The starting design is a 64-residue helical minibinder modelled against pallidipin, a protein from triatomine bugs. Its greasy C-terminal end nestles among the target's strands, while its N-terminal tail and first two helices rest on the surrounding loops and strands. Every structure here is a computed model, and every binding outcome a prediction rather than a measurement.

Target: MKVIIAATLLGILMHAFAEECELMPPGDNFDLEKYFSIPHVYVTHSRNGPKEQVCREYKTTKNSDGTTTTLVTSDYKTGGKPYHSELKCTNTPKSGVKGQFSVECEVPNGNGGKKKIHVETSVIATDYKNYALLQSCTKTESGIADDVLLLQTKKEGVDPGVTSVLKSVNWSLDDWFSRSKVNCDNMK

Starting binder: MEKFTDEQMKELEEFLEENDMSPKEAFQRAEFDDGFDDWLAKFMNEEKRKRIKRLIAKFFLFLI

Predicted structure:
Amino acid sequence: MKVIIAATLLGILMHAFAEECELMPPGDNFDLEKYFSIPHVYVTHSRNGPKEQVCREYKTTKNSDGTTTTLVTSDYKTGGKPYHSELKCTNTPKSGVKGQFSVECEVPNGNGGKKKIHVETSVIATDYKNYALLQSCTKTESGIADDVLLLQTKKEGVDPGVTSVLKSVNWSLDDWFSRSKVNCDNMK
Amino acid sequence: MEKFTDEQMKELEEFLEENDMSPKEAFQRAEFDDGFDDWLAKFMNEEKRKRIKRLIAKFFLFLI
């Protein structure tokens, strides 16, 4: 009994101590230049949702200082009203972990100024050509928000290479939110 | 982190509609407007305010 109680208390302390994003390991031998050479991808699946997440697109360009800029565009409806969002995000490789990034996105504050939000990402898997499995995690005033996204160069279907990766982590796309179940053209 | 549910989406949409806000506006206020929590307190208890702010953040952050 005492050992179980002590282990429970240690577990509670570790959760409080680890209020940072907990990123999954990135893929082996991650190649940053090849990954960011994919210029345009669609979010075709989202593990946590909401469903509107699957109408997002990423367009990436390389900067001269070794960072990359991703233009994140989203079209979605809430309460029957269409919205369009564009965010400019800068990806900086995290020290010591190839395939993880510190991401800063500019958000207009409504008065002509801009504020930045910080996102952490991990490229769990990619073939550098057709797909990537991307974990995204953010700390907010309201707590930790994270998701896993399937990014693909094609809007529809699932690249065959994805199935084996998902099996290795005991995941199935069956219960993910899918772009095929959302009419993104109707979100404009 | 858990899935965003239909019930959570309905609660968020009702809040946005009642207050004539876009999701982006709600996020901007929740994260950058120091008076937002005090404004919510005029018509919500603390538990509801925390839940609404979390829904705003989760919805908008997954747009990134």
């Amino acid at each position: 009994m005492k050992v179980i109680i002590a282990a429970t208390l240690l577990g509670i302390l570790m959760h409080a101590f680890a209020e940072e994003c907990e990123l999954m390991p990135p893929g082996d031998n991650f190649d940053l230049e090849k990954y960011f050479s994919i210029p345009h991808v669609y979010v075709t699946h989202s593990r946590n949702g909401p469903k509107e997440q699957v109408c997002r697109e990423y367009k990436t360009t390389k900067n001269s200082d070794g960072t990359t800029t991703t233009l994140v565009t989203s079209d979605y409806k809430t309460g029957g009203k269409p919205y369009h969002s564009e965010l400019k995000c800068t990806n900086t490789p995290k020290s010591g972990v190839k395939g993880q990034f510190s991401v800063e996105c500019e958000v207009p504050n409504g008065n002509g100024g801009k504020k930045k939000i910080h996102v952490e990402t991990s490229v769990i898997a990619t073939d550098y050509k057709n797909y990537a499995l991307l974990q995204s995690c953010t700390k907010t005033e309201s707590g930790i928000a994270d998701d896993v996204l399937l990014l693909q160069t094609k809007k529809e279907g699932v690249d065959p290479g994805v199935t084996s990766v998902l099996k290795s982590v005991n995941w199935s796309l069956d219960d993910w939110f899918s772009r095929s179940k959302v009419n993104c053209d109707n979100m404009k | 982190m858990e899935k965003f549910t239909d019930e959570q989406m309905k609660e968020l949409e009702e809040f946005l509609e009642e207050n004539d806000m876009s999701p982006k506006e709600a996020f901007q206020r929740a994260e950058f407007d120091d008076g937002f929590d005090d404004w919510l307190a005029k018509f919500m208890n603390e538990e509801k305010r925390k839940r609404i702010k979390r829904l705003i953040a989760k919805f908008f952050l997954f747009l990134i």

Each mutant is built from the current lead, initially this design, and compared with it.

What happens with K3N and M9N? Binder K3 hydrogen-bonds to the backbone of target R47 and D175, and M9 rests on target T78. The pair is predicted to weaken binding. No reliable pose emerges, but asparagine may be too short to replace either residue.

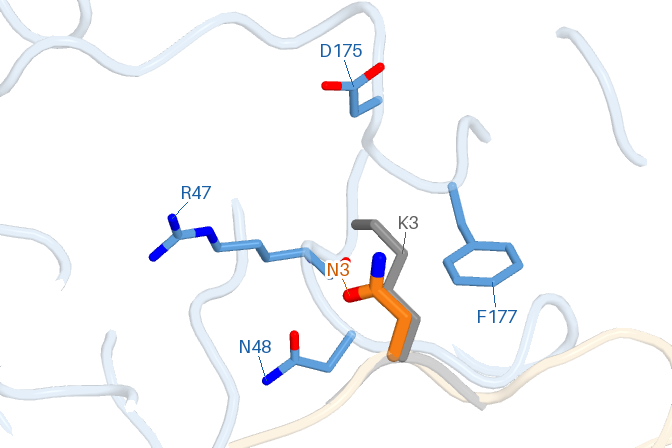
K3N near target R47 and D175, with the old side chain gray, the new one orange and target residues blue. Here and below, any dashes link polar atoms that lie close in one sampled model; the text goes by what most predictions agree on, which may be fewer bonds.

How do F59K and L63Y fare? F59 lies against target P50, E52 and Y76, and L63 shares that tyrosine. The modelled interface deteriorates. The binder's placement becomes uncertain, perhaps because charge and extra bulk suit this largely nonpolar patch poorly.

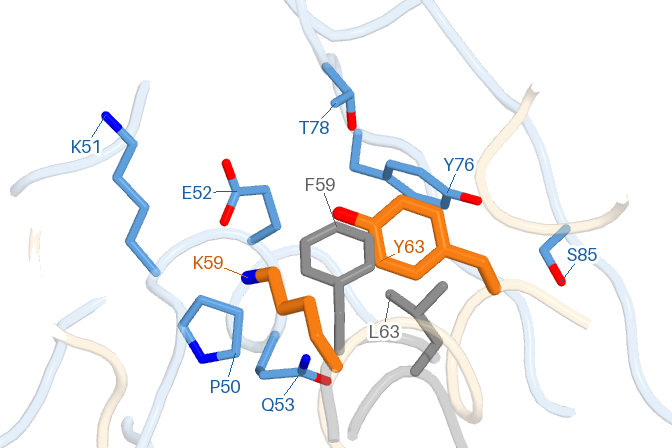
F59K and L63Y overlaid on the earlier pose, near target P50, E52 and Y76.

What about E13D, E31D and I64N? The glutamates touch target T78, G79 and T140, while I64 sits against target L87 and I117. This mutant is inferior by the score and has no dependable pose. Losing the hydrophobic end residue is one possible cause.

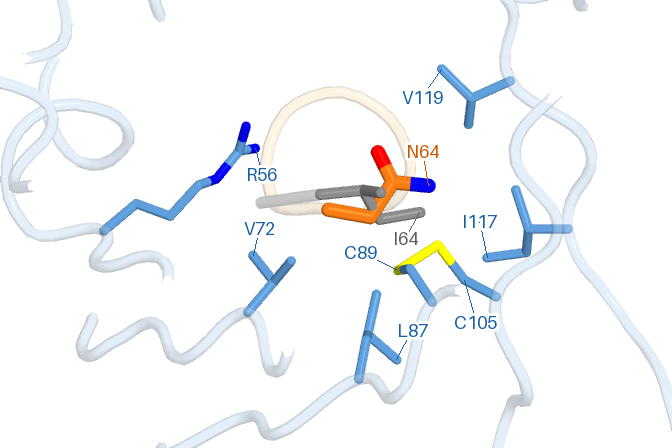
I64N beside target L87 and I117.

Where do F4R, E13G and F59Q lead? Both phenylalanines contact target P50, and E13 reaches target T78 and G79. Together the mutations are predicted to diminish binding. All three replacements only graze the target, suggesting a loss of useful packing.

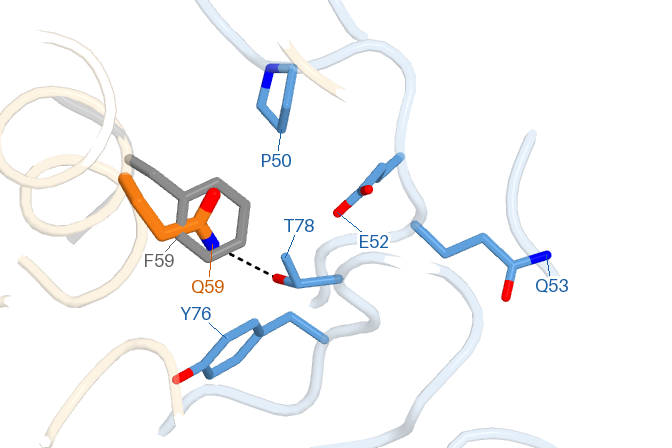
F59Q among target P50, Y76 and T78.

What comes of M1Y, F59I and F60L? M1 touches target I144, A145 and D146, F59 covers the patch around target P50, and F60 meets target V107. Predicted binding is about unchanged. Y1 settles against target R47 and N48, while I59 and L60 make little contact. New packing elsewhere, including binder M9 on target P50, may compensate. The current lead stays.

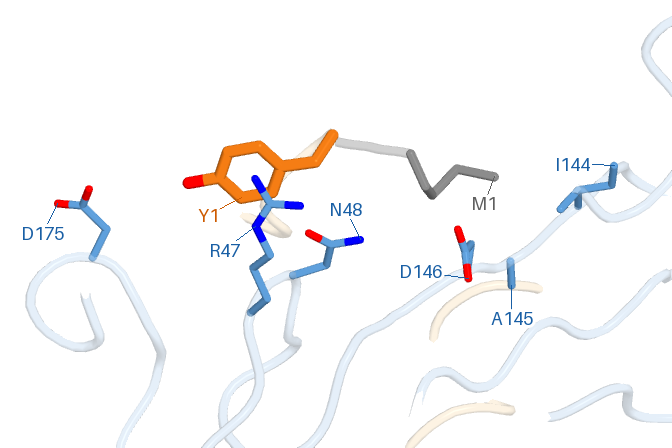
M1Y with target R47, N48 and I144.

Do E13D and F62I make a difference? E13 bonds to the backbone of target G79, and F62 fits among target G49, P50, Q53 and A145 through D147. The score holds roughly level, so neither is kept. D13 still touches target T78. I62 retains target A145, D147 and a backbone hydrogen bond to target R56, so a smaller hydrophobe seems adequate.

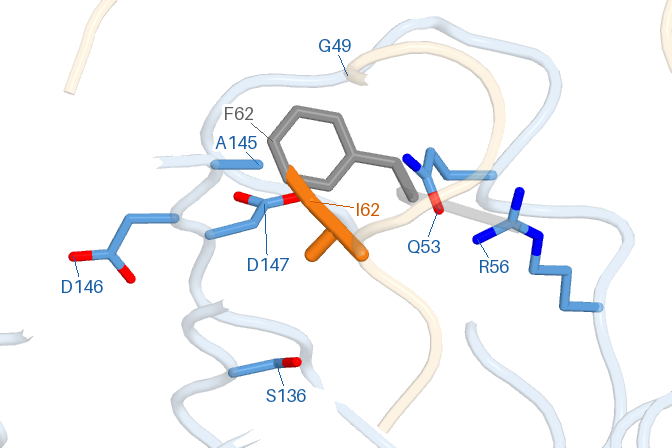
F62I near target R56, A145 and D147.

And K3N, F62E and I64Y? K3 holds target R47 and D175, F62 lies against target D146 and D147, and I64 meets target L87. The modelled interface deteriorates sharply, leaving no trustworthy pose. Glutamate beside two aspartates could be repelled, though the other mutations may contribute.

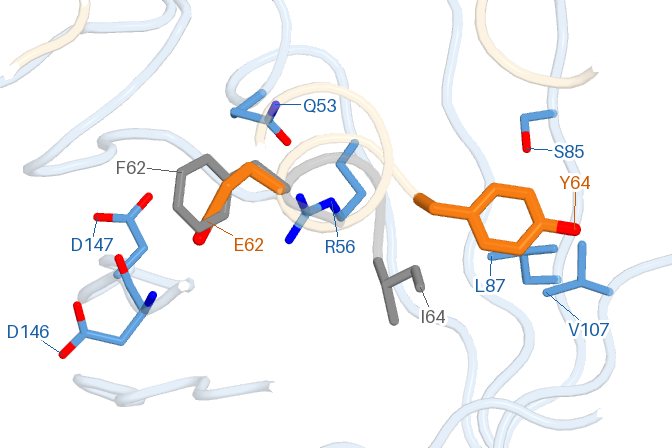
F62E and I64Y overlaid on the earlier pose, near target R56, L87 and D147.

What follows from K3E and F27N? K3 bonds to the target's backbone, and F27 leans on target I117. Binding is predicted to weaken greatly. Without a settled pose, the plausible explanations are a new negative charge near target D175 and a lost hydrophobic contact.

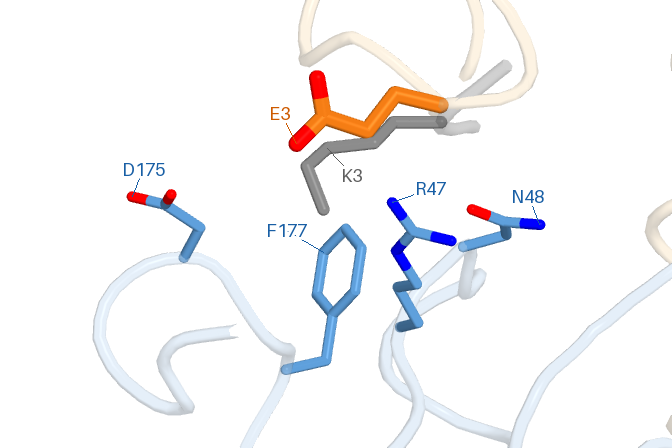
K3E beside target R47, D175 and F177.

How does the binder take K53H, L61W and F62Q? Binder K53 skims target S142, L61 touches target T138, and F62 spans target P50 and A145. The mutant is inferior by the score. Its position is unresolved, but tryptophan may crowd the site, or glutamine may be too polar.

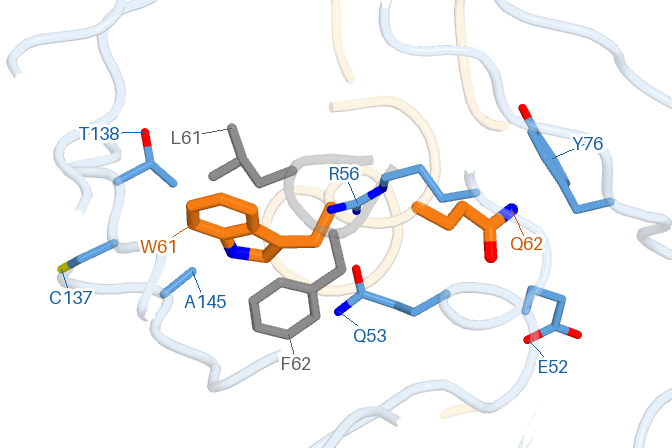
L61W and F62Q among target R56, T138 and A145.

What do K3M and R54Y do? Both original side chains hydrogen-bond to target backbone, with binder R54 reaching target S142 and I144. The pair is predicted to diminish binding substantially, and no clear pose results. Long, basic hydrogen-bond donors probably suit these backbone oxygens better.

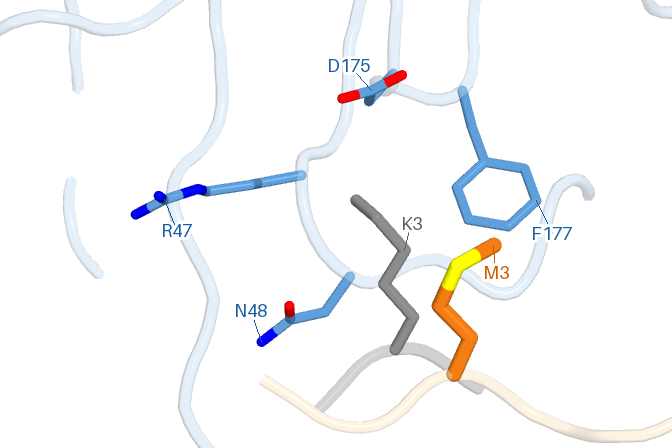
K3M near target R47, N48 and D175.

What of S22T, A57V and F59V? S22 touches target Y83, A57 target T140, and F59 target P50, E52 and Y76. The modelled interface improves, and this mutant becomes the current lead. T22 keeps its partner, V57 adds target S142, and V59 retains only target P50. Binder K3 and M9 gain target F177 and P50, respectively. Redistributing bulk along the helix may seat the binder better, though no single mutation can take the credit.

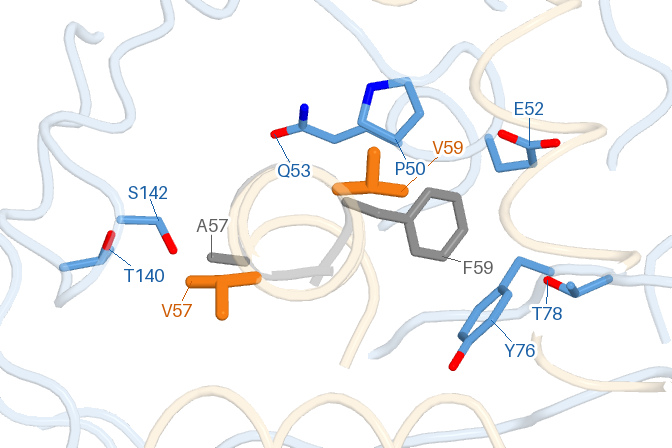
A57V and F59V with target P50, Y76, T140 and S142.

Do E2N and E17W matter? E2 only brushes target N48, and E17 has no stable partner on the target. The mutant is far inferior by the score. N2 makes no lasting contact, W17 skims target G79 and K81, and binder K58 leaves target G143. These small changes do not explain so large a drop.

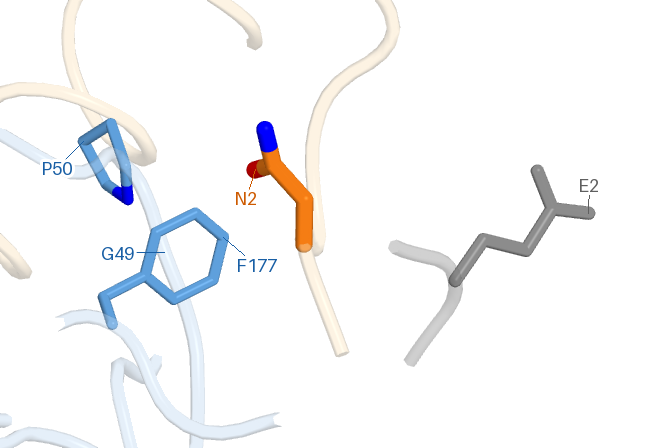
E2N near target G49, P50 and F177, with the old binder overlaid on the new pose.

How about Q28L and E31S? Q28 hydrogen-bonds to the backbone of target P108, and E31 contacts target T140 and E141. The pair is predicted to boost binding and joins the current lead. L28 nestles against target V107, N109 and K115, S31 sits free, and binder K24 takes over the bond to target P108. Added nonpolar packing with that bond preserved is a plausible reason, although neither mutation is tested alone.

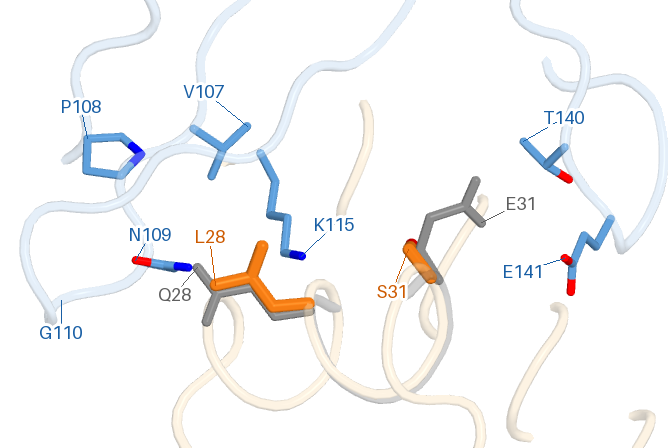
Q28L and E31S among target V107, P108, K115 and T140.

What is the effect of A30V and F32E? A30 has no regular target contact, while F32 lies along target K115. The modelled interface deteriorates markedly. V30 remains unengaged, E32 hydrogen-bonds to target N109, and binder L28 loses target V107. The polar bond may be a poor trade for aromatic packing, or valine may strain the helix.

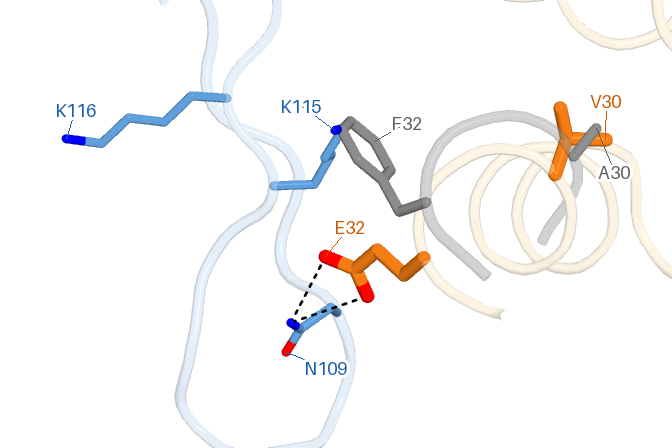
A30V and F32E with target N109, K115 and K116.

Where do M9Q and E13D leave things? M9 now rests on target P50, and E13 engages target T78 and G79. Predicted binding weakens steeply. Both replacements make only glancing contact, and the binder shifts. Since E13D was tolerated alongside F62I, suspicion leans toward losing methionine, though that was an earlier lead.

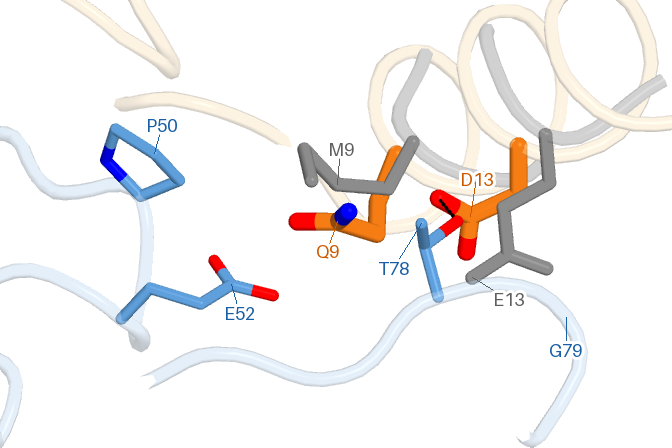
M9Q and E13D near target P50, T78 and G79.

What if M9Q and E13D come with S31E? M9 and E13 hold target P50, T78 and G79, whereas S31 has no steady partner. This mutant is also far inferior to the current lead by the score. E31 regains target T140 and D13 hydrogen-bonds to target T78, but Q9 hardly reaches target P50 and the pose again moves. The added contacts apparently cannot replace the first helix's original grip.

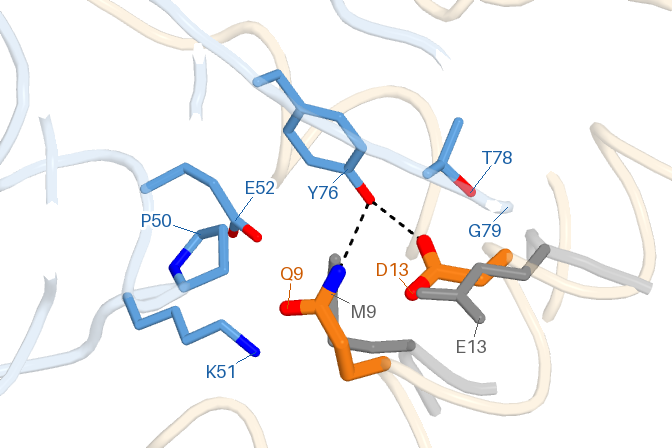
M9Q and E13D beside target P50, K51, E52 and T78.

The best design therefore carries S22T, Q28L, E31S, A57V and F59V. It is far superior to the start by the score, and its interface is modelled with confidence.

Final binder: MEKFTDEQMKELEEFLEENDMTPKEAFLRASFDDGFDDWLAKFMNEEKRKRIKRLIVKVFLFLI

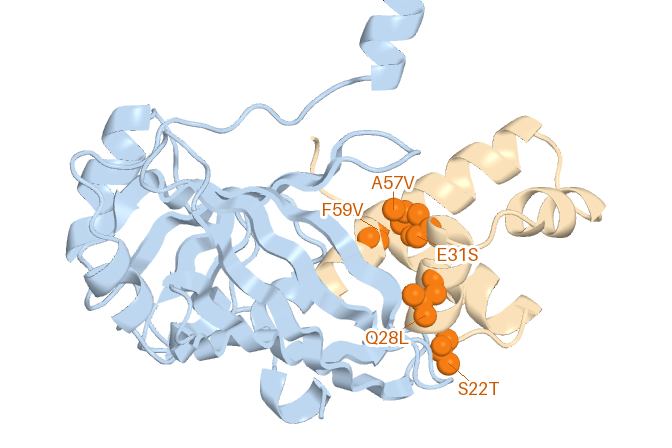
The final complex, with the target pale blue, the binder pale orange and side chains that differ from the start as orange spheres.

The predictions favor a hydrophobic C-terminal anchor: binder L61 through I64 against the target's strands, with phenylalanine or possibly isoleucine at 62, preceded by compact valines at 57 and 59. They also favor a second nonpolar patch, binder F27, L28 and F32, facing target V107, K115 and I117, with a small serine at 31. Around the edges, the preferred binder has K3 bonding to target backbone, M9 on target P50, E13 reaching target G79, and T22 and P23 on target Y83.

Because the mutations come in groups, the cautions are inferences. The models disfavor combinations that replace K3, put polar or charged residues at binder positions 9, 27, 32, 59, 62 or 64, or pair E2N with E17W.